The target was an antibiotic biosynthesis monooxygenase from Rhodospirillaceae, possibly a single domain of the full protein. The site combined a helical stretch carrying acidic, histidine and aromatic side chains with neighbouring loops and strands rich in phenylalanine. The binder was a 116-residue nanobody, numbered sequentially along its chain rather than by an antibody scheme. All structures and effects on binding described here were computed predictions, not measurements.

Target sequence: MFVAMNRFKVLADQAPAFEAIWRGREGRLGRQPGFLSFHLLRGPAAEGHVLYVSHACWRTEADFEAWAHSEAFAAAHRNGGQTRALLSEGPQFEGFTVVLTEGEDGSA

Starting nanobody: EVQLQASGGGLVQAGGSLRLSCAASRSISHILRSGWYRQAPGKQRELVASITFSGSTYYPDSVKGRFAISRDNAENTVYLQMNSLKPEDTAVYYCNTYVTIDNEFWGQGTQVTVSS

The predicted pose of the binder on its target:
Amino acid sequence: MFVAMNRFKVLADQAPAFEAIWRGREGRLGRQPGFLSFHLLRGPAAEGHVLYVSHACWRTEADFEAWAHSEAFAAAHRNGGQTRALLSEGPQFEGFTVVLTEGEDGSA
Amino acid sequence: EVQLQASGGGLVQAGGSLRLSCAASRSISHILRSGWYRQAPGKQRELVASITFSGSTYYPDSVKGRFAISRDNAENTVYLQMNSLKPEDTAVYYCNTYVTIDNEFWGQGTQVTVSS
Repeated sequence: MFVAMNRFKVLADQAPAFEAIWRGREGRLGRQPGFLSFHLLRGPAAEGHVLYVSHACWRTEADFEAWAHSEAFAAAHRNGGQTRALLSEGPQFEGFTVVLTEGEDGSA
Repeated sequence: EVQLQASGGGLVQAGGSLRLSCAASRSISHILRSGWYRQAPGKQRELVASITFSGSTYYPDSVKGRFAISRDNAENTVYLQMNSLKPEDTAVYYCNTYVTIDNEFWGQGTQVTVSS
């Protein structure tokens, strides 16, 4: 399993606008091969910003890379720059291979 | 603000080679995907190569084995090596870059003309 994350430092007075952009976008990741889940996470407020993390789980890194090369990826980014103006600093992308999983009933 | 400058186009005979360059106006520290598109007159723009942050590459069947995309992060430049060129490859070639979520940048086109 592969987890793709972006960390965002959102200007504190722009947090509602930031969330509205994400709620308004068409969620097409559920149609992508190997996509498992997406969450937009709101963290603590600090020094004029609120931390957000986009958290996407994929069955494999290869499935994530196939999406990253796809037209679906390009379509999702075609209105670029709207989110950038709401940030105090640029987002930071990080990709992770899952090495341990534990479910609600202890299953992995 | 990031500007992309595509260069290296020109006139070449069929079977020849060209190398296109796409230089960023400043350092881009977190590139998610870079790519090359082409558009011939009266046709839709099509992707011909892409490279992700991990170095994974993609090519459509029409150019696979003939085109190669690469990235030099120290020079903030993405390259497209085009070999075994055909008249059907004649088009304006554009580069683009996705730096983060919803940040897309496009370069100006560079003309590639392949004569028979």

In the starting model, the binder's CDR1 placed L32 against target F73 and F93, while its R33 hydrogen-bonded to the target backbone at A68, H69 and S70. CDR2 gathered around target E65 and H69, with binder F53 lying on target F64 and F93. CDR3 reached from target F73 and H77 across to W22, T83 and P91. Each variant was made from, and compared with, the best design so far, called the parent sequence.

Y98W, in CDR3, was predicted to be deleterious. The tyrosine had rested on target F73, A74 and H77, and with tryptophan the binder had no reliable placement. The larger ring may have been hard to accommodate in this background, but there were no new contacts from which to judge.

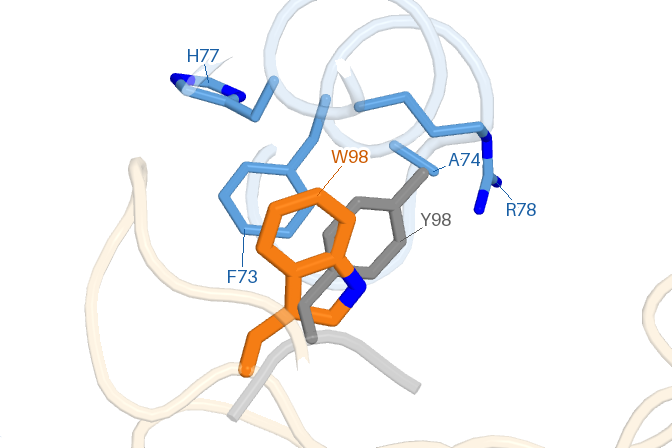
Y98W beside target F73, A74, H77 and R78, with the old side chain in gray, the new one in orange and target residues in blue. The close-ups each come from a single predicted structure, whose polar contacts are dashed; the description keeps to bonds found in a majority of the models.

The CDR1 mutation R33S was predicted to be strongly deleterious. Arginine had bonded to the target backbone at A68, H69 and S70 and lain against H69 and F73. Serine is far too short to span that stretch, which probably explains why no dependable complex emerged.

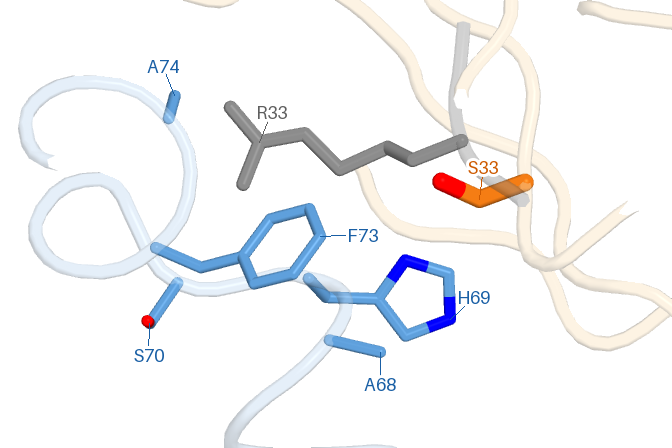
R33S with target A68, H69, S70, F73 and A74.

For S56W in CDR2, the predicted effect was neutral. Tryptophan gave up serine's side-chain hydrogen bond to target H69 but kept the backbone one, bonded to target E61 and spread over E61, A62 and E65. Elsewhere, binder F53 left target F64, and binder R26 came close to the like-charged target R84. Gains and losses apparently cancelled, and serine was retained.

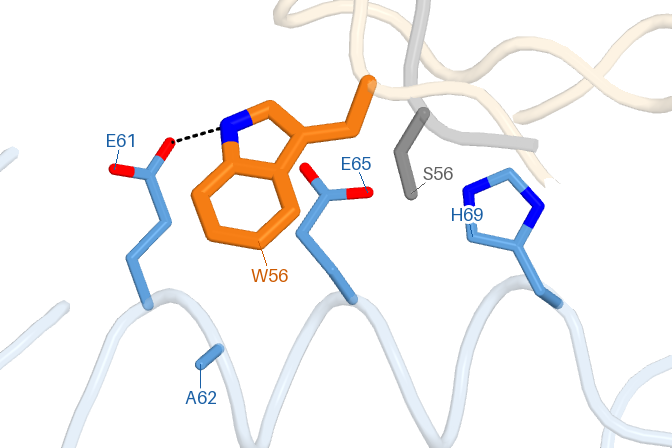
S56W with target E61, A62, E65 and H69.

T52L, also in CDR2, was predicted to be beneficial. Threonine had hydrogen-bonded to target E65 and touched H69, whereas leucine lay across E65, A68 and H69. Covering this helical surface with a larger nonpolar side chain seemed to be worth more than the lost bond. The variant became the parent sequence.

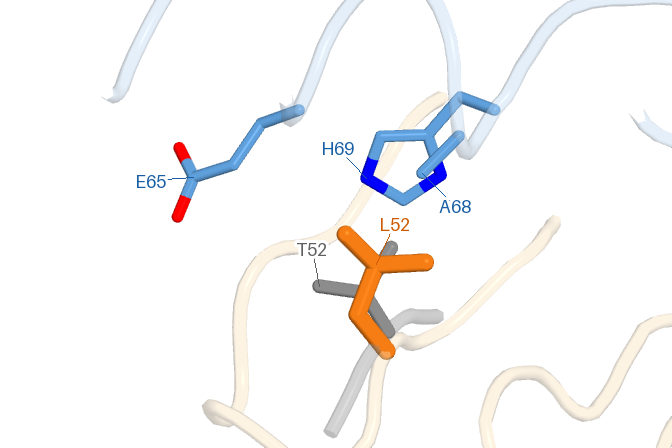
T52L with target E65, A68 and H69.

The CDR3 mutation N103D came out neutral in the prediction. Asparagine had only grazed target H77 and R84. Aspartate settled against R84, a suitable partner for an acid, but formed no salt bridge, and binder S56 lost its backbone hydrogen bond to target H69. The parent sequence was kept.

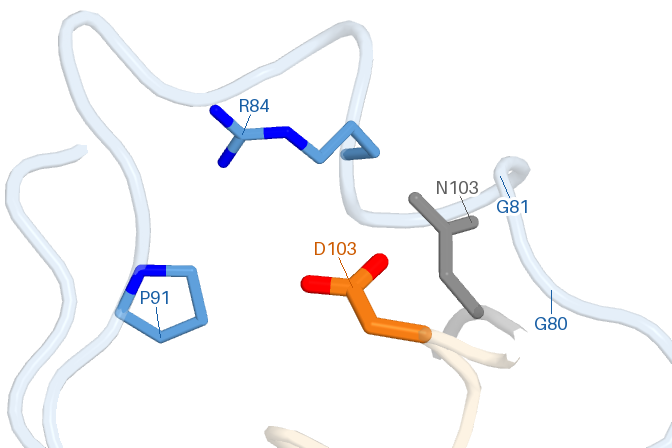
N103D with target G80, G81, R84 and P91.

R33M was predicted to be strongly deleterious. Methionine touched target A68 and F73 but could not make arginine's hydrogen bonds to the backbone, and the binder shifted. New contacts, including binder L32 on target F64 and binder F53 on target F2, came with losses at target E65, A74 and G80. Taken with R33S, this suggested that the position needed both reach and a hydrogen-bond donor at its tip.

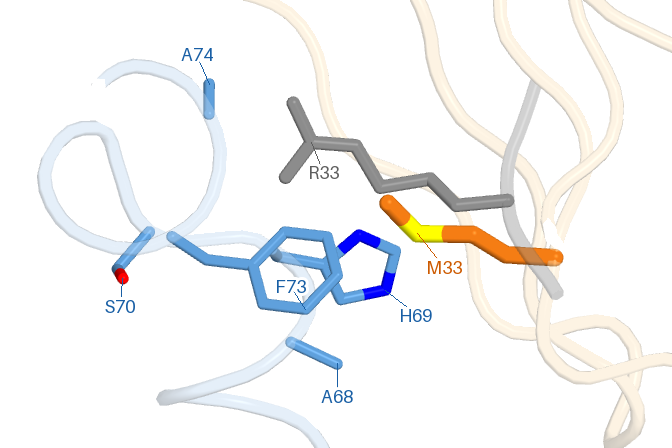
R33M with target A68, H69, S70, F73 and A74.

Together, L32Y, L52R and Y98G were predicted to be highly deleterious. The original binder residues, one in each CDR, had covered target F73, the E65–H69 stretch and the F73–H77 stretch, respectively. The variant could not be placed with confidence. Removing a ring and making two leucines larger and more polar could all have disturbed the packing, so no single cause stood out.

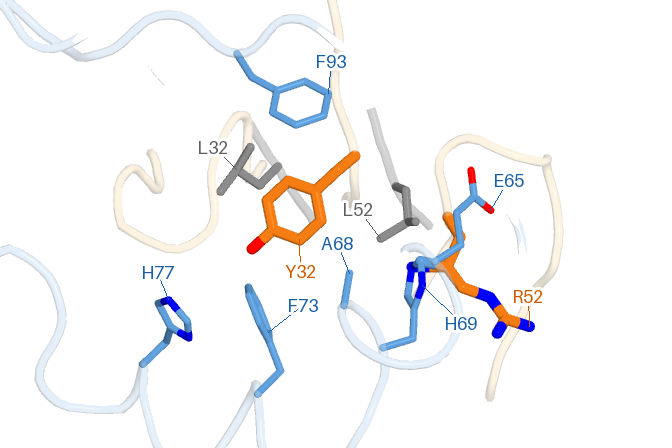
L52R and L32Y with target E65, A68, H69, F73, H77 and F93.

A variant carrying H30R, T57I and E104Q was predicted to be deleterious. In CDR1, arginine made firmer contact with target Q92 than histidine had, while binder position 57 remained at the fringe of target H69. In CDR3, glutamine scarcely reached target R78, where glutamate had rested. Losing an acid beside that arginine was a plausible cost, though it was not tested alone.

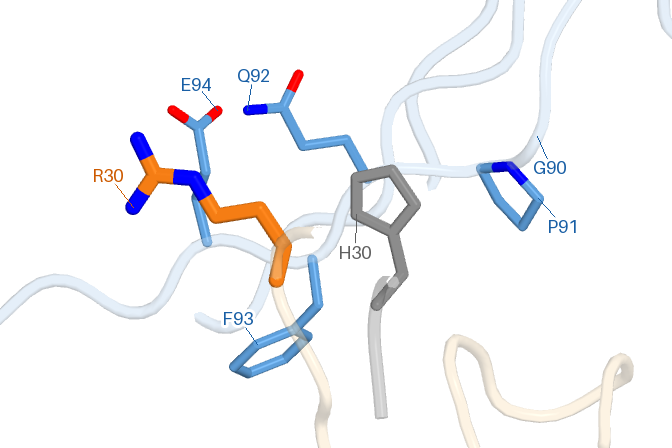
H30R with target G90, P91, Q92, F93 and E94.

The prediction for S50Y, Y58S and D102Y combined was strongly deleterious. Binder S50 had hydrogen-bonded to target H69, with binder Y58 against the same histidine. Binder D102 had touched target G80 and T83 and paired backbones with G81. No reliable pose was found, perhaps because the fit around H69 was disrupted or because tyrosine crowded the target near G80.

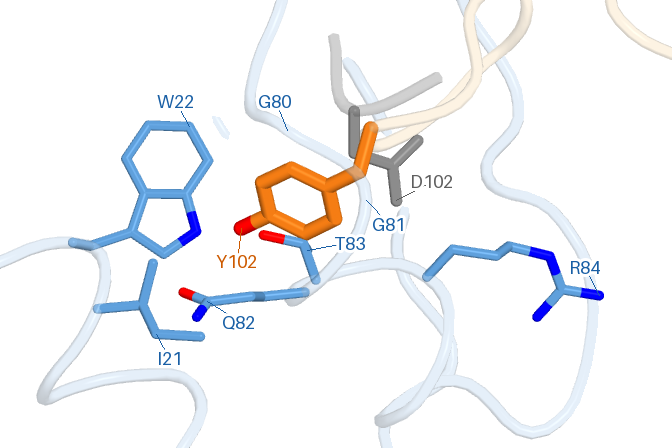
D102Y, laid onto the parent sequence's pose, with target I21, W22, G80, G81, Q82, T83 and R84.

L52E, T57P and Y98R were jointly predicted to be highly deleterious. Charges replaced the binder's leucine beside target E65 and its tyrosine on target F73, A74 and H77, and the model gave no trustworthy arrangement. Repulsion from E65 was one possibility. Binder T57 had hardly met the target, but proline there could have strained the backbone.

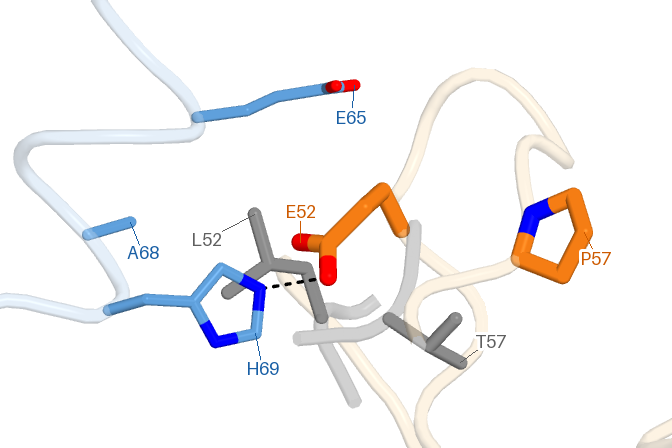
L52E and T57P with target E65, A68 and H69.

On its own, Y98R was also predicted to be strongly deleterious. With arginine replacing the ring that had lain on target F73, A74 and H77, the binder again lacked a settled position. This mutation was therefore damaging without the other two, and the patch appeared to prefer an aromatic partner to a flexible cation.

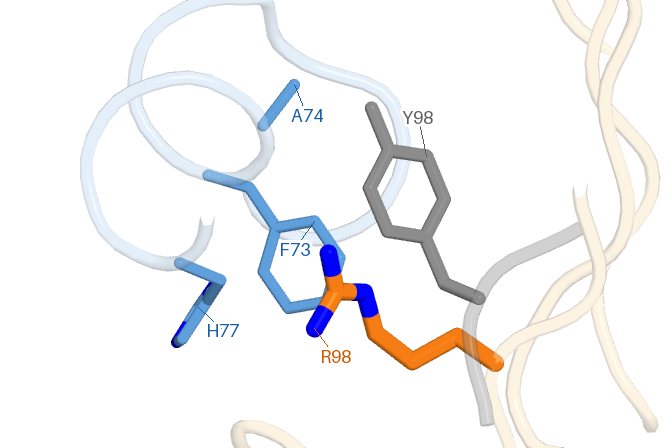
Y98R with target F73, A74 and H77.

I101V, in CDR3, had a neutral predicted effect. Isoleucine had touched target W22 and made a backbone hydrogen bond to H77, whereas valine sat against target F8 and P91. This hydrophobic region seemed able to hold either branched side chain, and isoleucine stayed.

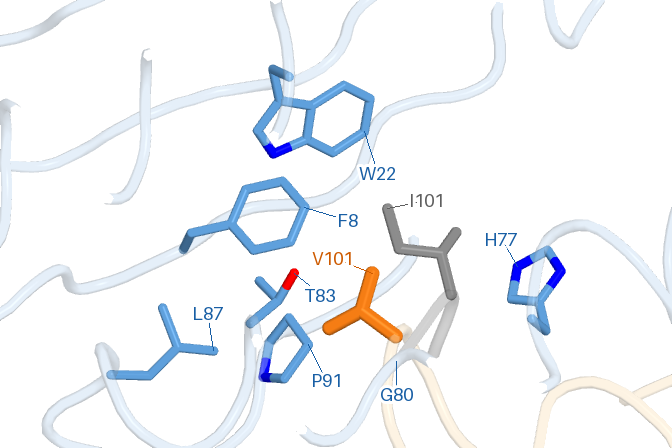
I101V with target F8, W22, H77, G80, T83, L87 and P91.

The neighbouring mutation T100A was predicted to be strongly beneficial. Threonine had touched only target P91, while alanine lay along P91, Q92 and F93. Binder I101 gained a backbone hydrogen bond to target N6, and binder L32 and F53 reached target F64 and F2, respectively. Packing was lost between binder R33 and target H69, binder Y98 and target A74, and binder E104 and target R78. The smaller side chain probably let CDR3 sit closer to the target's strands. This variant became the parent sequence.

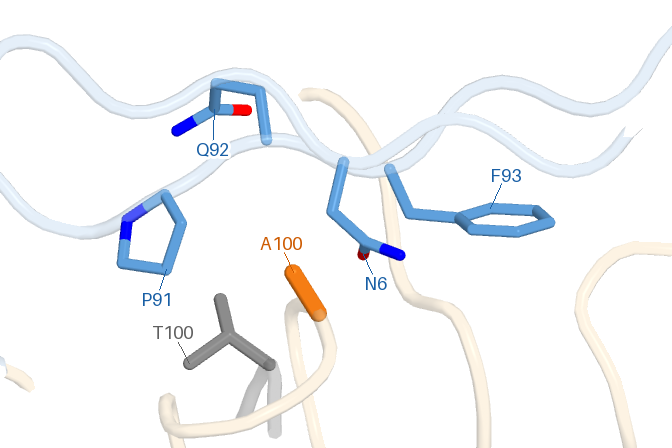
T100A with target N6, P91, Q92 and F93.

Combining H30W, L52N and T57Q gave a strongly deleterious prediction. Binder H30 and T57 had only skimmed target F93 and H69, whereas binder L52 had covered target E65, A68 and H69. No convincing complex remained. Loss of the leucine was a natural suspect, although the bulk of tryptophan or the change at 57 could also have mattered.

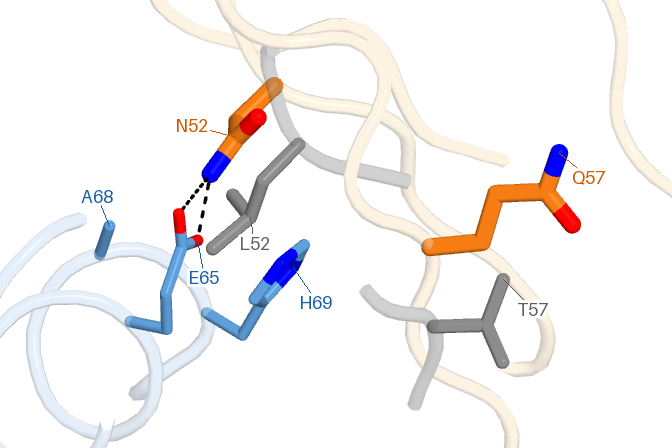
L52N and T57Q with target E65, A68 and H69.

N103D, made in the current parent sequence, was predicted to be deleterious. Here the asparagine had rested on target G90 and P91 and hydrogen-bonded to the P91 backbone. Aspartate, which cannot donate that bond, turned to target R84. Binder Y98 regained target A74 and binder D102 bonded to the target G81 backbone, but binder A100 left target Q92 and F93, and binder I101 lost its bond to target N6. The once-neutral mutation now seemed to undo the close seating of CDR3.

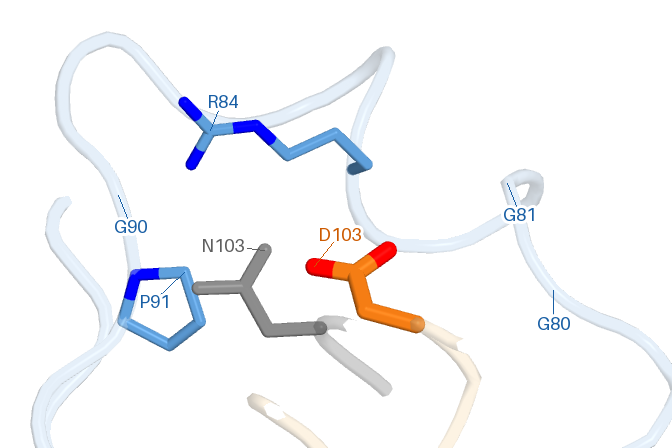
N103D with target G80, G81, R84, G90 and P91.

As a group, Y98W, A100S and N103D were predicted to be deleterious. Tryptophan extended the tyrosine's footprint from target F73 and H77 to A74 and R78. Binder D103 and E104 formed salt bridges with target R84 and R78, respectively, and binder Y37 bonded to R78. However, serine touched target N6 and P91 without alanine's contacts to Q92 and F93, and binder I101 exchanged target F8 for F73. A hydroxyl at 100 may have suited this tight spot poorly, as threonine's apparently had.

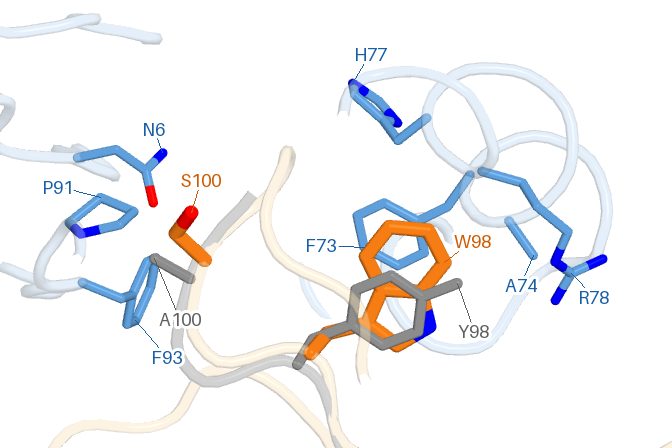
Y98W and A100S with target N6, F73, A74, H77, R78, P91 and F93.

S29A, Y98W and N103D together were predicted to be beneficial. Tryptophan again covered target F73, A74, H77 and R78. Aspartate traded asparagine's bond to the target P91 backbone for a salt bridge with R84, while still touching P91. Binder I101, D102 and E104 gained contact with target F73, T83 and R78, respectively, and D102 left target G80. Binder position 29, in CDR1, had no consistent target contact either before or after.

Y98W and N103D had each been unhelpful alone, so their effects apparently depended on the surrounding sequence. Keeping A100 may have distinguished this variant from the preceding one, but S29A also differed, and no single mutation could be credited. All three were carried forward.

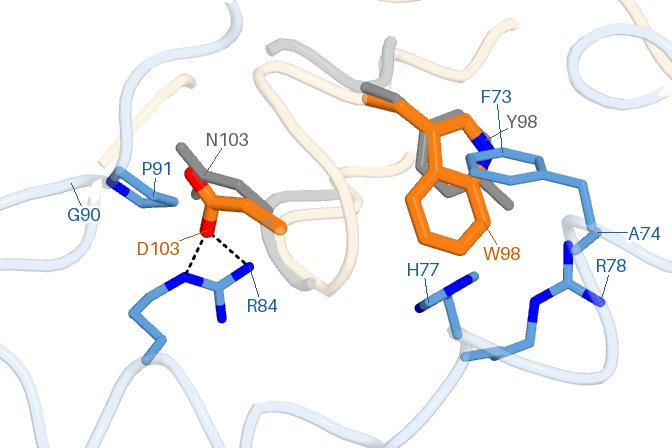
Y98W and N103D with target F73, A74, H77, R78, R84, G90 and P91.

The best design overall carried S29A, T52L, Y98W, T100A and N103D. Its modelled interface was confident, and it was predicted to be a large improvement on the starting nanobody.

Final sequence: EVQLQASGGGLVQAGGSLRLSCAASRSIAHILRSGWYRQAPGKQRELVASILFSGSTYYPDSVKGRFAISRDNAENTVYLQMNSLKPEDTAVYYCNTWVAIDDEFWGQGTQVTVSS

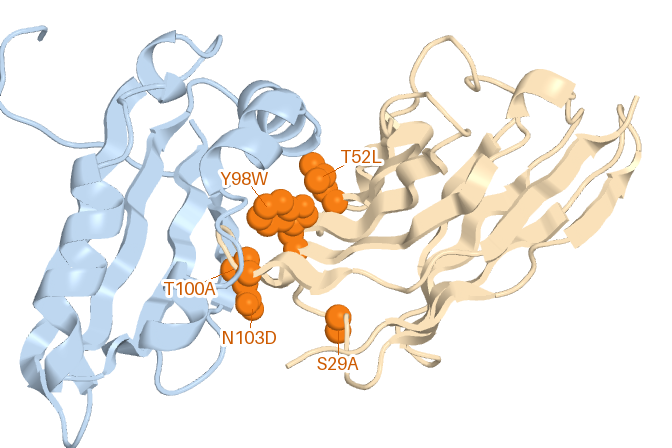
The final complex, with the target in pale blue, the binder in pale orange and side chains that differ from the start as orange spheres.

Along the target's helical stretch, the predictions favored arginine at binder position 33, donating hydrogen bonds to the backbone of target A68 and H69, and leucine at 52, covering target E65, A68 and H69. They favored an aromatic ring at 98 against target F73 and H77, with tryptophan preferred only alongside other mutations. Binder S50, S54, S56 and Y58 completed the contacts around target E65 and H69, and binder L32 and F53 covered the target's phenylalanines.

Toward the strands, the predictions favored a small nonpolar residue at binder position 100, against target P91 and F93, followed by a branched hydrophobic one at 101. In the final model, the binder's acids at 102, 103 and 104 paired with target R25, R84 and R78, respectively, although aspartate at 103 helped only as part of a combination. The clearest things to avoid were replacing the arginine at 33, putting arginine at 98 and using threonine rather than alanine at 100. Serine at 100 and charged residues or asparagine at 52 also appeared only in variants predicted to be deleterious, though they were never tested alone.